# Designing a minibinder for an FMN dependent NADH:quinone oxidoreductase

The target is an FMN dependent NADH:quinone oxidoreductase from Bacillales.

Target sequence: MSTLLYVTANPKAEQDSFSLSVARKFMNAYEKSNPEHRIIEVDLYQTQVPLLDRDVFNGWKKLQEGVSFTDLAADERSKLSFMNALLEQFVSADKYVFVTPMWNFGLPAIMKAYIDNVCIADKTFRYTENGPVGLLSGRKALHIQARGGIYSEGPLGDKELGDRYLRTVLSFMGISDVASIYVEGMGQLPSETERIRARSIAAAEQMALVY

Starting binder sequence: LTEEEKRRLRARKLNRYATQFIKIFRSMNVPQIDYDEMERQLRRAAREADEDRFYELVQKYKEIAREARAAQ

Modelled complex:
């Protein structure tokens, strides 16, 4: 039995978001094809996602020095507890779906904060004498990303830094089988919006049959 | 703030956190966890504003989940 972790980083309602609405079509088709698979849905805007901050670094340093977890300060315990719980949830999955808008050429800040919670030494990657190696091999990911411009071809390609970053960090953790569905061009070609949406839904539903 | 008001704020905060931790732990569906008992324990610790007990429970259930995954 497979577990799919569905992570969304968009505060809009699904009906008001290209990435969320296309991703919902993917998820509906996936559930229909795999009724016995476990699905974990994580809306980052409804989740306690700690930032890497002074409390987190101080808590880690104290633990490394042998201080017991129960002796950490209250905010250190709180933040490390949420980080550790999100990490255990993340590593429990076999497949991942990330759903993001492009904001300022990249990922929403809360998605980066989430990645910081799960990209952890000795949990999702490990240092060796030959450099770092990922610990999550044999898993796969899908990124469903909405972007107003067209970045998959033409002169804007080098400015896309959200999907590129996500692929990089997933590969670093050993997740090298990463596919993407881009819902792109609605801002650049507004008259094509419904054709873009329909094409993206079709791609998502086709992917779901084999994901 | 009075000590009682501080305690009430702490209990409300821990109760919000309990909702989040329960959702996370239930999502992993670990057979070694009695989730109804886990929820009762976390909600009780939150009502009592007992931060030490609350995070002891969170650590306990996180470790059970980690051990169950490692045994696979």

Every structure and change in binding described here is computed, not measured.

## 1. Phe21Trp/Asn29His/Val58Leu

Problem: How does the binder variant Phe21Trp/Asn29His/Val58Leu look for binding?

Solution: Poor; predicted binding deteriorates sharply. In the starting design, Phe21 in helix 1 rests against target Ser81, Phe82 and Ala85, loop residue Asn29 meets target Arg38, and Val58 in helix 3 grazes target Ser81. The variant cannot be placed reliably. All three side chains grow, so crowding is plausible.

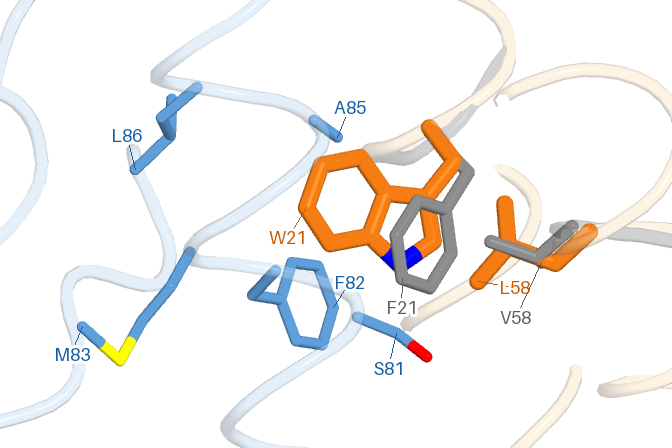
Phe21Trp and Val58Leu overlaid on the earlier pose near target Ser81, Phe82 and Ala85, with old side chains gray, new ones orange and target residues blue. In every panel, a dashed line is a polar contact in that particular model; the text follows the consensus of the predictions, so the two can differ.

## 2. Tyr17His/Phe21Met/Arg69Asp

Problem: Is this binder improved by Tyr17His/Phe21Met/Arg69Asp?

Solution: It appears not; predicted binding worsens greatly, with no dependable pose. The edits replace two rings that lie against target Phe82 and reverse the charge that pairs with target Glu88. Lost packing and repulsion could both contribute.

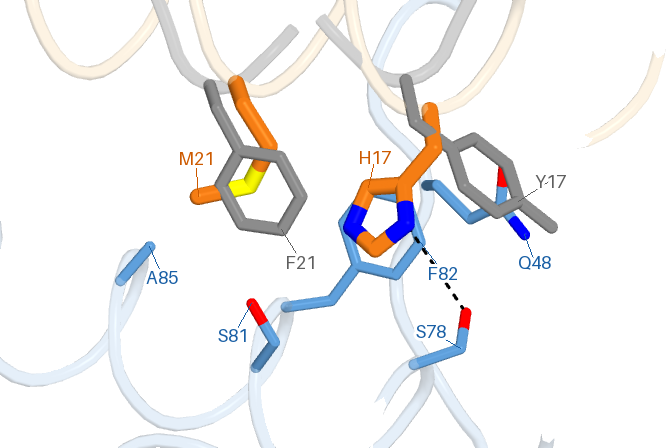
Phe21Met and Tyr17His beside target Ser78, Ser81, Phe82 and Ala85.

## 3. Tyr55Trp/Arg66Glu/Arg69Ser

Problem: How is the thermodynamic favourability of binding affected by Tyr55Trp/Arg66Glu/Arg69Ser?

Solution: It is predicted to go down. In helix 3, Trp55 keeps tyrosine's contacts with target Arg77, Ser78 and Ser81 but loses Phe69. Glu66 forms a salt bridge with target Lys123, yet sits near the like-charged Glu88, while Ser69 gives up the bridge to Glu88. Removing both arginines from this acidic spot may outweigh the new pairing.

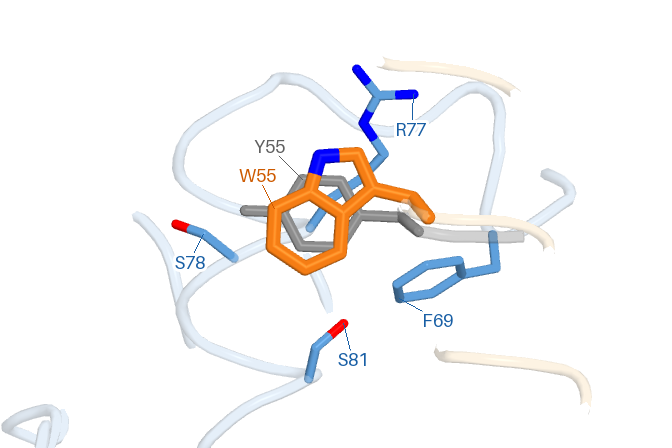
Tyr55Trp with target Phe69, Arg77, Ser78 and Ser81.

## 4. Ser27Arg/Asp52Gly/Ala65Ser

Problem: How does Ser27Arg/Asp52Gly/Ala65Ser look for binding?

Solution: Very poor; predicted binding falls steeply, and no convincing complex emerges. Ser27 normally sits against target Ile40 and hydrogen-bonds to Gln89, where arginine may be too long. Glycine removes the acid that pairs with target Arg77, while Ala65 only brushes target Glu88. The effects cannot be separated.

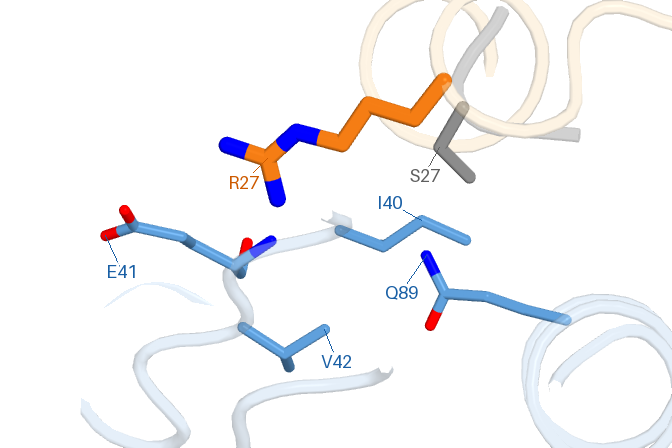
Ser27Arg overlaid on the earlier pose near target Ile40 and Gln89.

## 5. Phe21Tyr

Problem: Is this binder improved by Phe21Tyr?

Solution: It appears not; predicted binding is much worse. The ring still lies against target Ser81, Phe82 and Ala85, and gains hydrogen bonds to Ser81 and the Phe82 backbone. The contacts alone do not explain the loss. Perhaps fitting a hydroxyl here and stripping away its water costs more than those bonds repay.

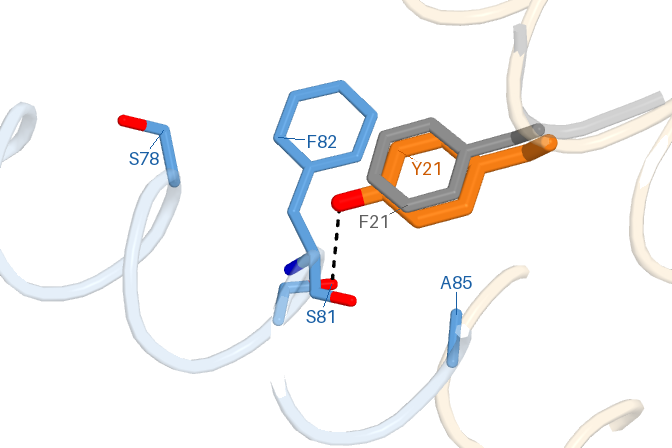
Phe21Tyr among target Ser78, Ser81, Phe82 and Ala85.

## 6. Met28Gln/Glu51Trp/Gln59Ile

Problem: How is the thermodynamic favourability of binding affected by Met28Gln/Glu51Trp/Gln59Ile?

Solution: It drops heavily in the model, and the binder docks differently. Gln28 loses methionine's packing against target Glu88 and Gln89, and Trp51 loses glutamate's faint contact with Ala74 and Arg77. Residue 59 leaves target Phe69 for Ser33 and Pro35. Together, the edits seem to undermine the original fit.

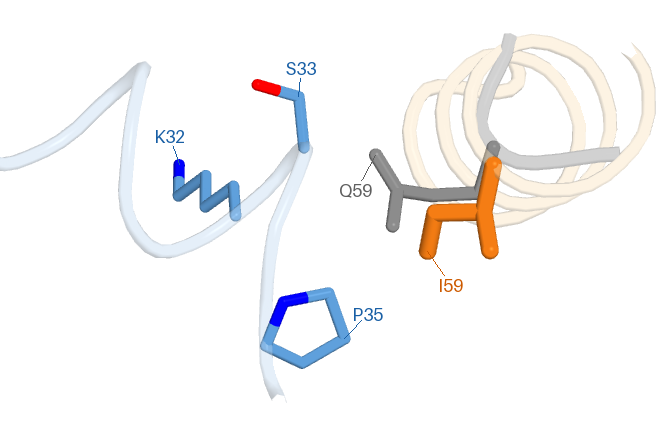
Gln59Ile near target Lys32, Ser33 and Pro35, with the old binder overlaid on the new pose.

## 7. Asp52Tyr

Problem: How does Asp52Tyr look for binding?

Solution: Poor; predicted binding deteriorates severely. Asp52 in helix 3 forms a salt bridge with target Arg77, which neutral tyrosine cannot replace. This edit alone leaves the pose uncertain, suggesting that the pair helps anchor the binder.

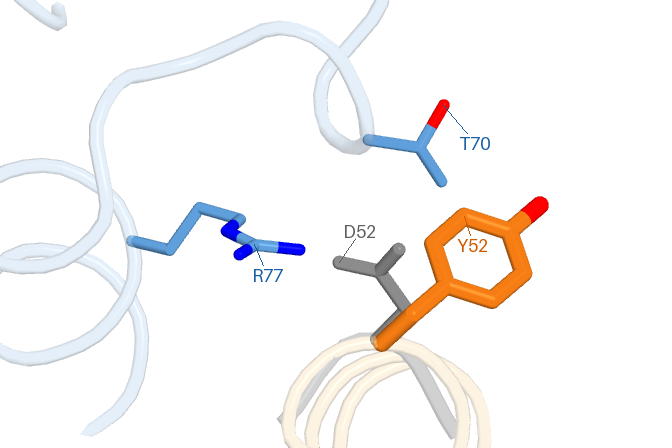
Asp52Tyr overlaid on the earlier pose near target Thr70 and Arg77.

## 8. Asp52Val

Problem: Is this binder improved by Asp52Val?

Solution: It appears not; predicted binding worsens greatly. Valine is close to aspartate in size but uncharged, and finds no lasting partner in place of target Arg77. Binder Glu56 picks up target Thr70, while binder Gln20 loses its hydrogen bond to the target's Gln46 backbone. Small size is apparently not enough.

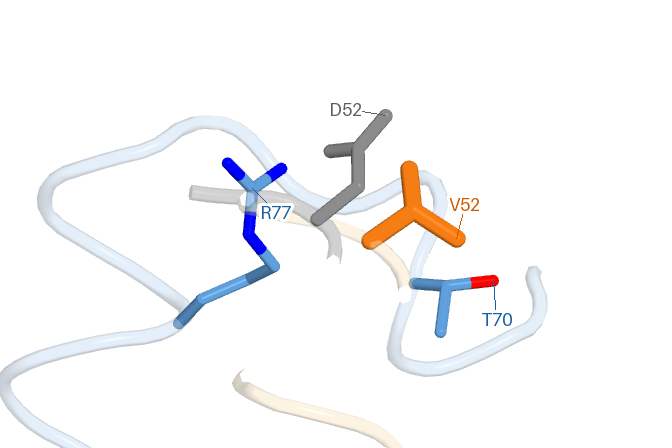
Asp52Val near target Thr70 and Arg77.

## 9. Ile24Val/Ser27Val/Tyr55His

Problem: How is the thermodynamic favourability of binding affected by Ile24Val/Ser27Val/Tyr55His?

Solution: It is predicted to fall sharply, and the binder has no clear placement. Val24 shortens a side chain that covers target Ala85, Leu86 and Gln89. Val27 lacks serine's hydroxyl for bonding to Gln89, and His55 offers a smaller ring to the patch around target Arg77. Any of these losses could matter.

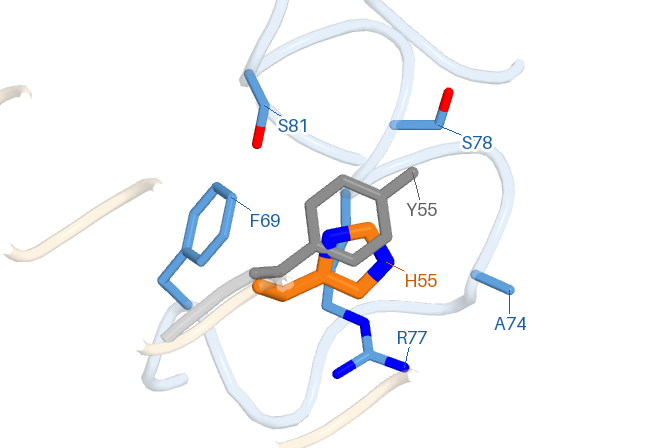
Tyr55His overlaid on the earlier pose near target Phe69, Arg77, Ser78 and Ser81.

## 10. Lys23Pro/Met28Phe/Tyr55Trp

Problem: How does Lys23Pro/Met28Phe/Tyr55Trp look for binding?

Solution: Poor; predicted binding deteriorates. Phe28 and Trp55 keep their predecessors' partners, and residue 23 makes no persistent contact either way, though proline may distort helix 1. As in the other Tyr55Trp variant, binder Ile24 loses target Leu86 and the Ser27 backbone bonds to target Arg38, hinting that tryptophan shifts the fit.

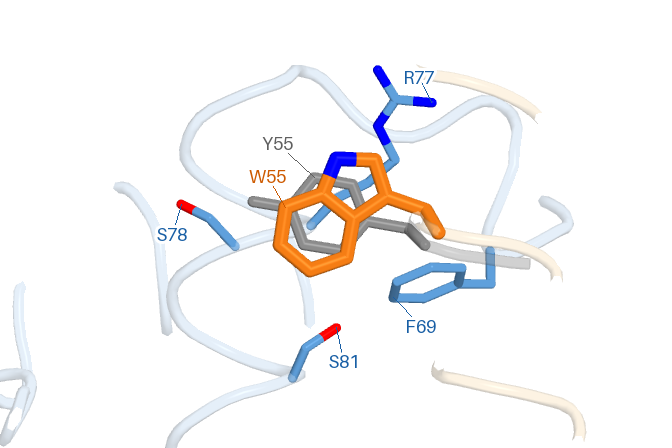
Tyr55Trp against target Phe69, Arg77, Ser78 and Ser81.

## 11. Asp52Glu

Problem: Is this binder improved by Asp52Glu?

Solution: It appears not; predicted binding is far weaker. Glutamate keeps the charge but is one carbon longer, and the bridge to target Arg77 disappears. Binder Tyr55 gains a hydrogen bond to target Ser78, while Gln20 again loses its bond to target Gln46. The site seems to need both aspartate's charge and its reach.

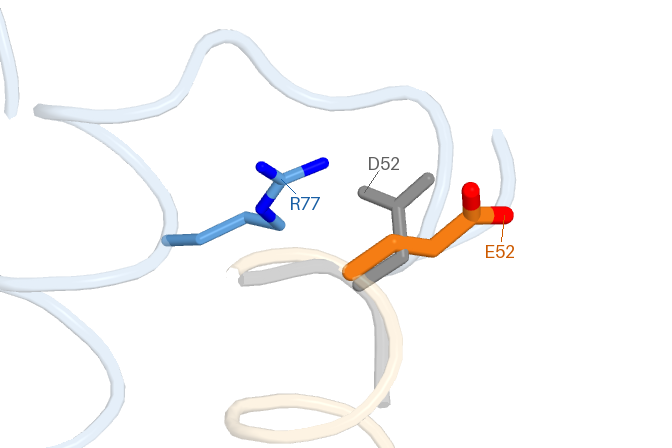
Asp52Glu near target Arg77.

## 12. Tyr17Asn/Met28Leu/Asn29Gly

Problem: How is the thermodynamic favourability of binding affected by Tyr17Asn/Met28Leu/Asn29Gly?

Solution: It is predicted to go up, and this variant becomes the working design. Asn17 hydrogen-bonds to target Ser78, which tyrosine only leaned on, and still touches Phe82. Leu28 keeps target Glu88 and Gln89, while Gly29 only skims Arg38. Elsewhere, binder Lys13 forms a salt bridge with target Asp75 and Tyr55 bonds to Ser78, though Ile24 loses Gln89. The added polar pairings may explain the gain, but no single edit can be credited.

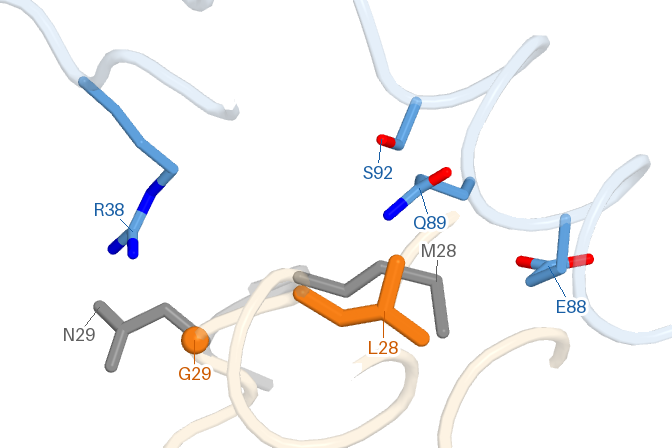
Met28Leu and Asn29Gly near target Arg38, Glu88, Gln89 and Ser92.

## 13. Asn17Met/Gln20Met/Arg66Tyr

Problem: How does Asn17Met/Gln20Met/Arg66Tyr look for binding?

Solution: Poor; predicted binding falls far below the working design's. Met17 touches target Ser78 without the hydrogen bond, and binder Tyr55 also loses its bond there. Met20 keeps only target Phe82, giving up glutamine's bonds to the Gln46 and Gln48 backbone. Tyr66, like arginine, just grazes target Glu88. The lost hydrogen bonds are a likely cause.

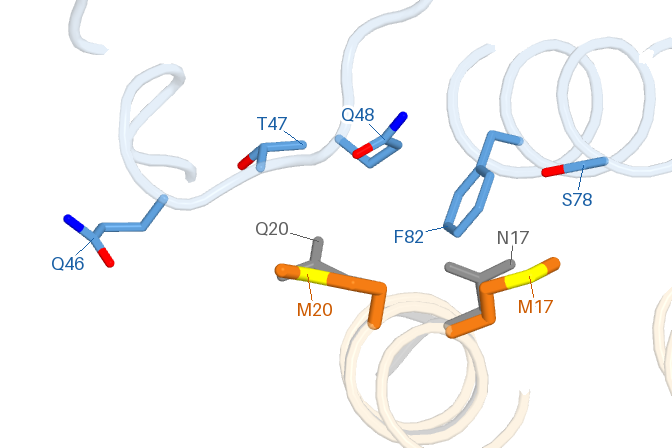
Gln20Met and Asn17Met near target Gln46, Gln48, Ser78 and Phe82.

## 14. Ala49Gly

Problem: Is this binder improved by Ala49Gly?

Solution: It appears not; predicted binding is about the same, and the working design keeps alanine. This loop position has no stable target contact in either form, which probably explains the tolerance. Binder Arg69 loses target Ser92, with little apparent effect.

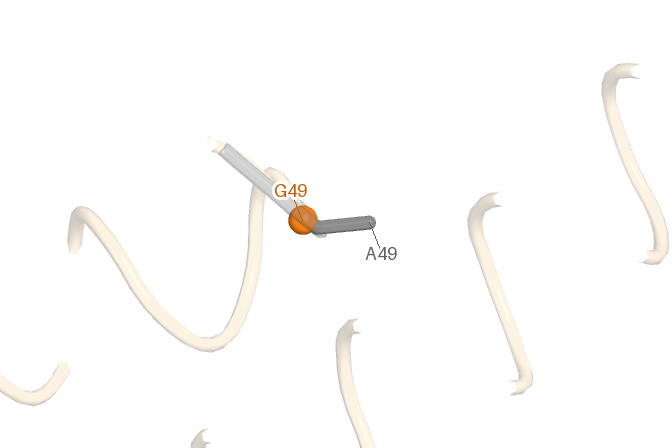
Ala49Gly, with no target residue close enough to draw.

## 15. Lys62Leu

Problem: How is the thermodynamic favourability of binding affected by Lys62Leu?

Solution: It goes up in the model, and the edit is kept. Lys62 in helix 3 touches only target Asn84, whereas leucine also reaches Ala85. Binder Gln59 gains a hydrogen bond to target Ser81, and Ala65 settles against Glu88. A nonpolar side chain probably suits alanine's methyl group and lets the helix sit more snugly.

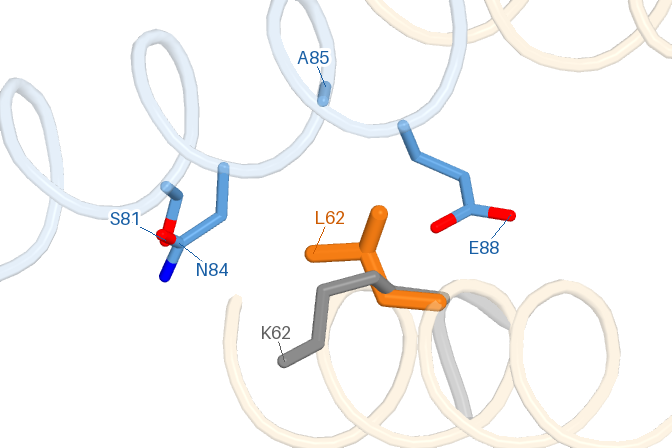
Lys62Leu beside target Ser81, Asn84, Ala85 and Glu88.

## What the target favours

The best design carries Tyr17Asn/Met28Leu/Asn29Gly/Lys62Leu and is predicted to bind far better than the starting one.

Final sequence: LTEEEKRRLRARKLNRNATQFIKIFRSLGVPQIDYDEMERQLRRAAREADEDRFYELVQKYLEIAREARAAQ

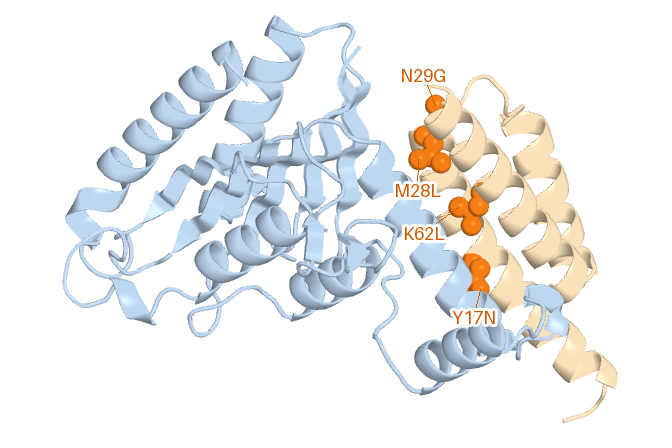
The final complex, with the target pale blue, the binder pale orange and the changed side chains as orange spheres.

The predictions favour a nonpolar centre on binder helices 1 and 3. Phe21, Ile24 and Leu62 converge on target Ala85, with Leu28 against target Glu88 and Gln89, and Tyr55 across target Arg77, Ser78 and Ser81.

Around it, they favour well-placed polar groups. The clearest case is binder Asp52 opposite target Arg77. Binder Lys13 and Arg69 pair with target Asp75 and Glu88, Gln20 bonds to the target's Gln46 and Gln48 backbone, and Ser27 and Gln59 bond to target Gln89 and Ser81. Asn17 and Gly29 are supported only together with Leu28, and the final model no longer shows Asn17's hydrogen bond.

The predictions argue most directly against tyrosine at binder position 21 and against replacing Asp52, even with glutamate. On weaker evidence from combined edits, they also disfavour tryptophan at 55, methionine at 20 and acidic side chains facing target Glu88.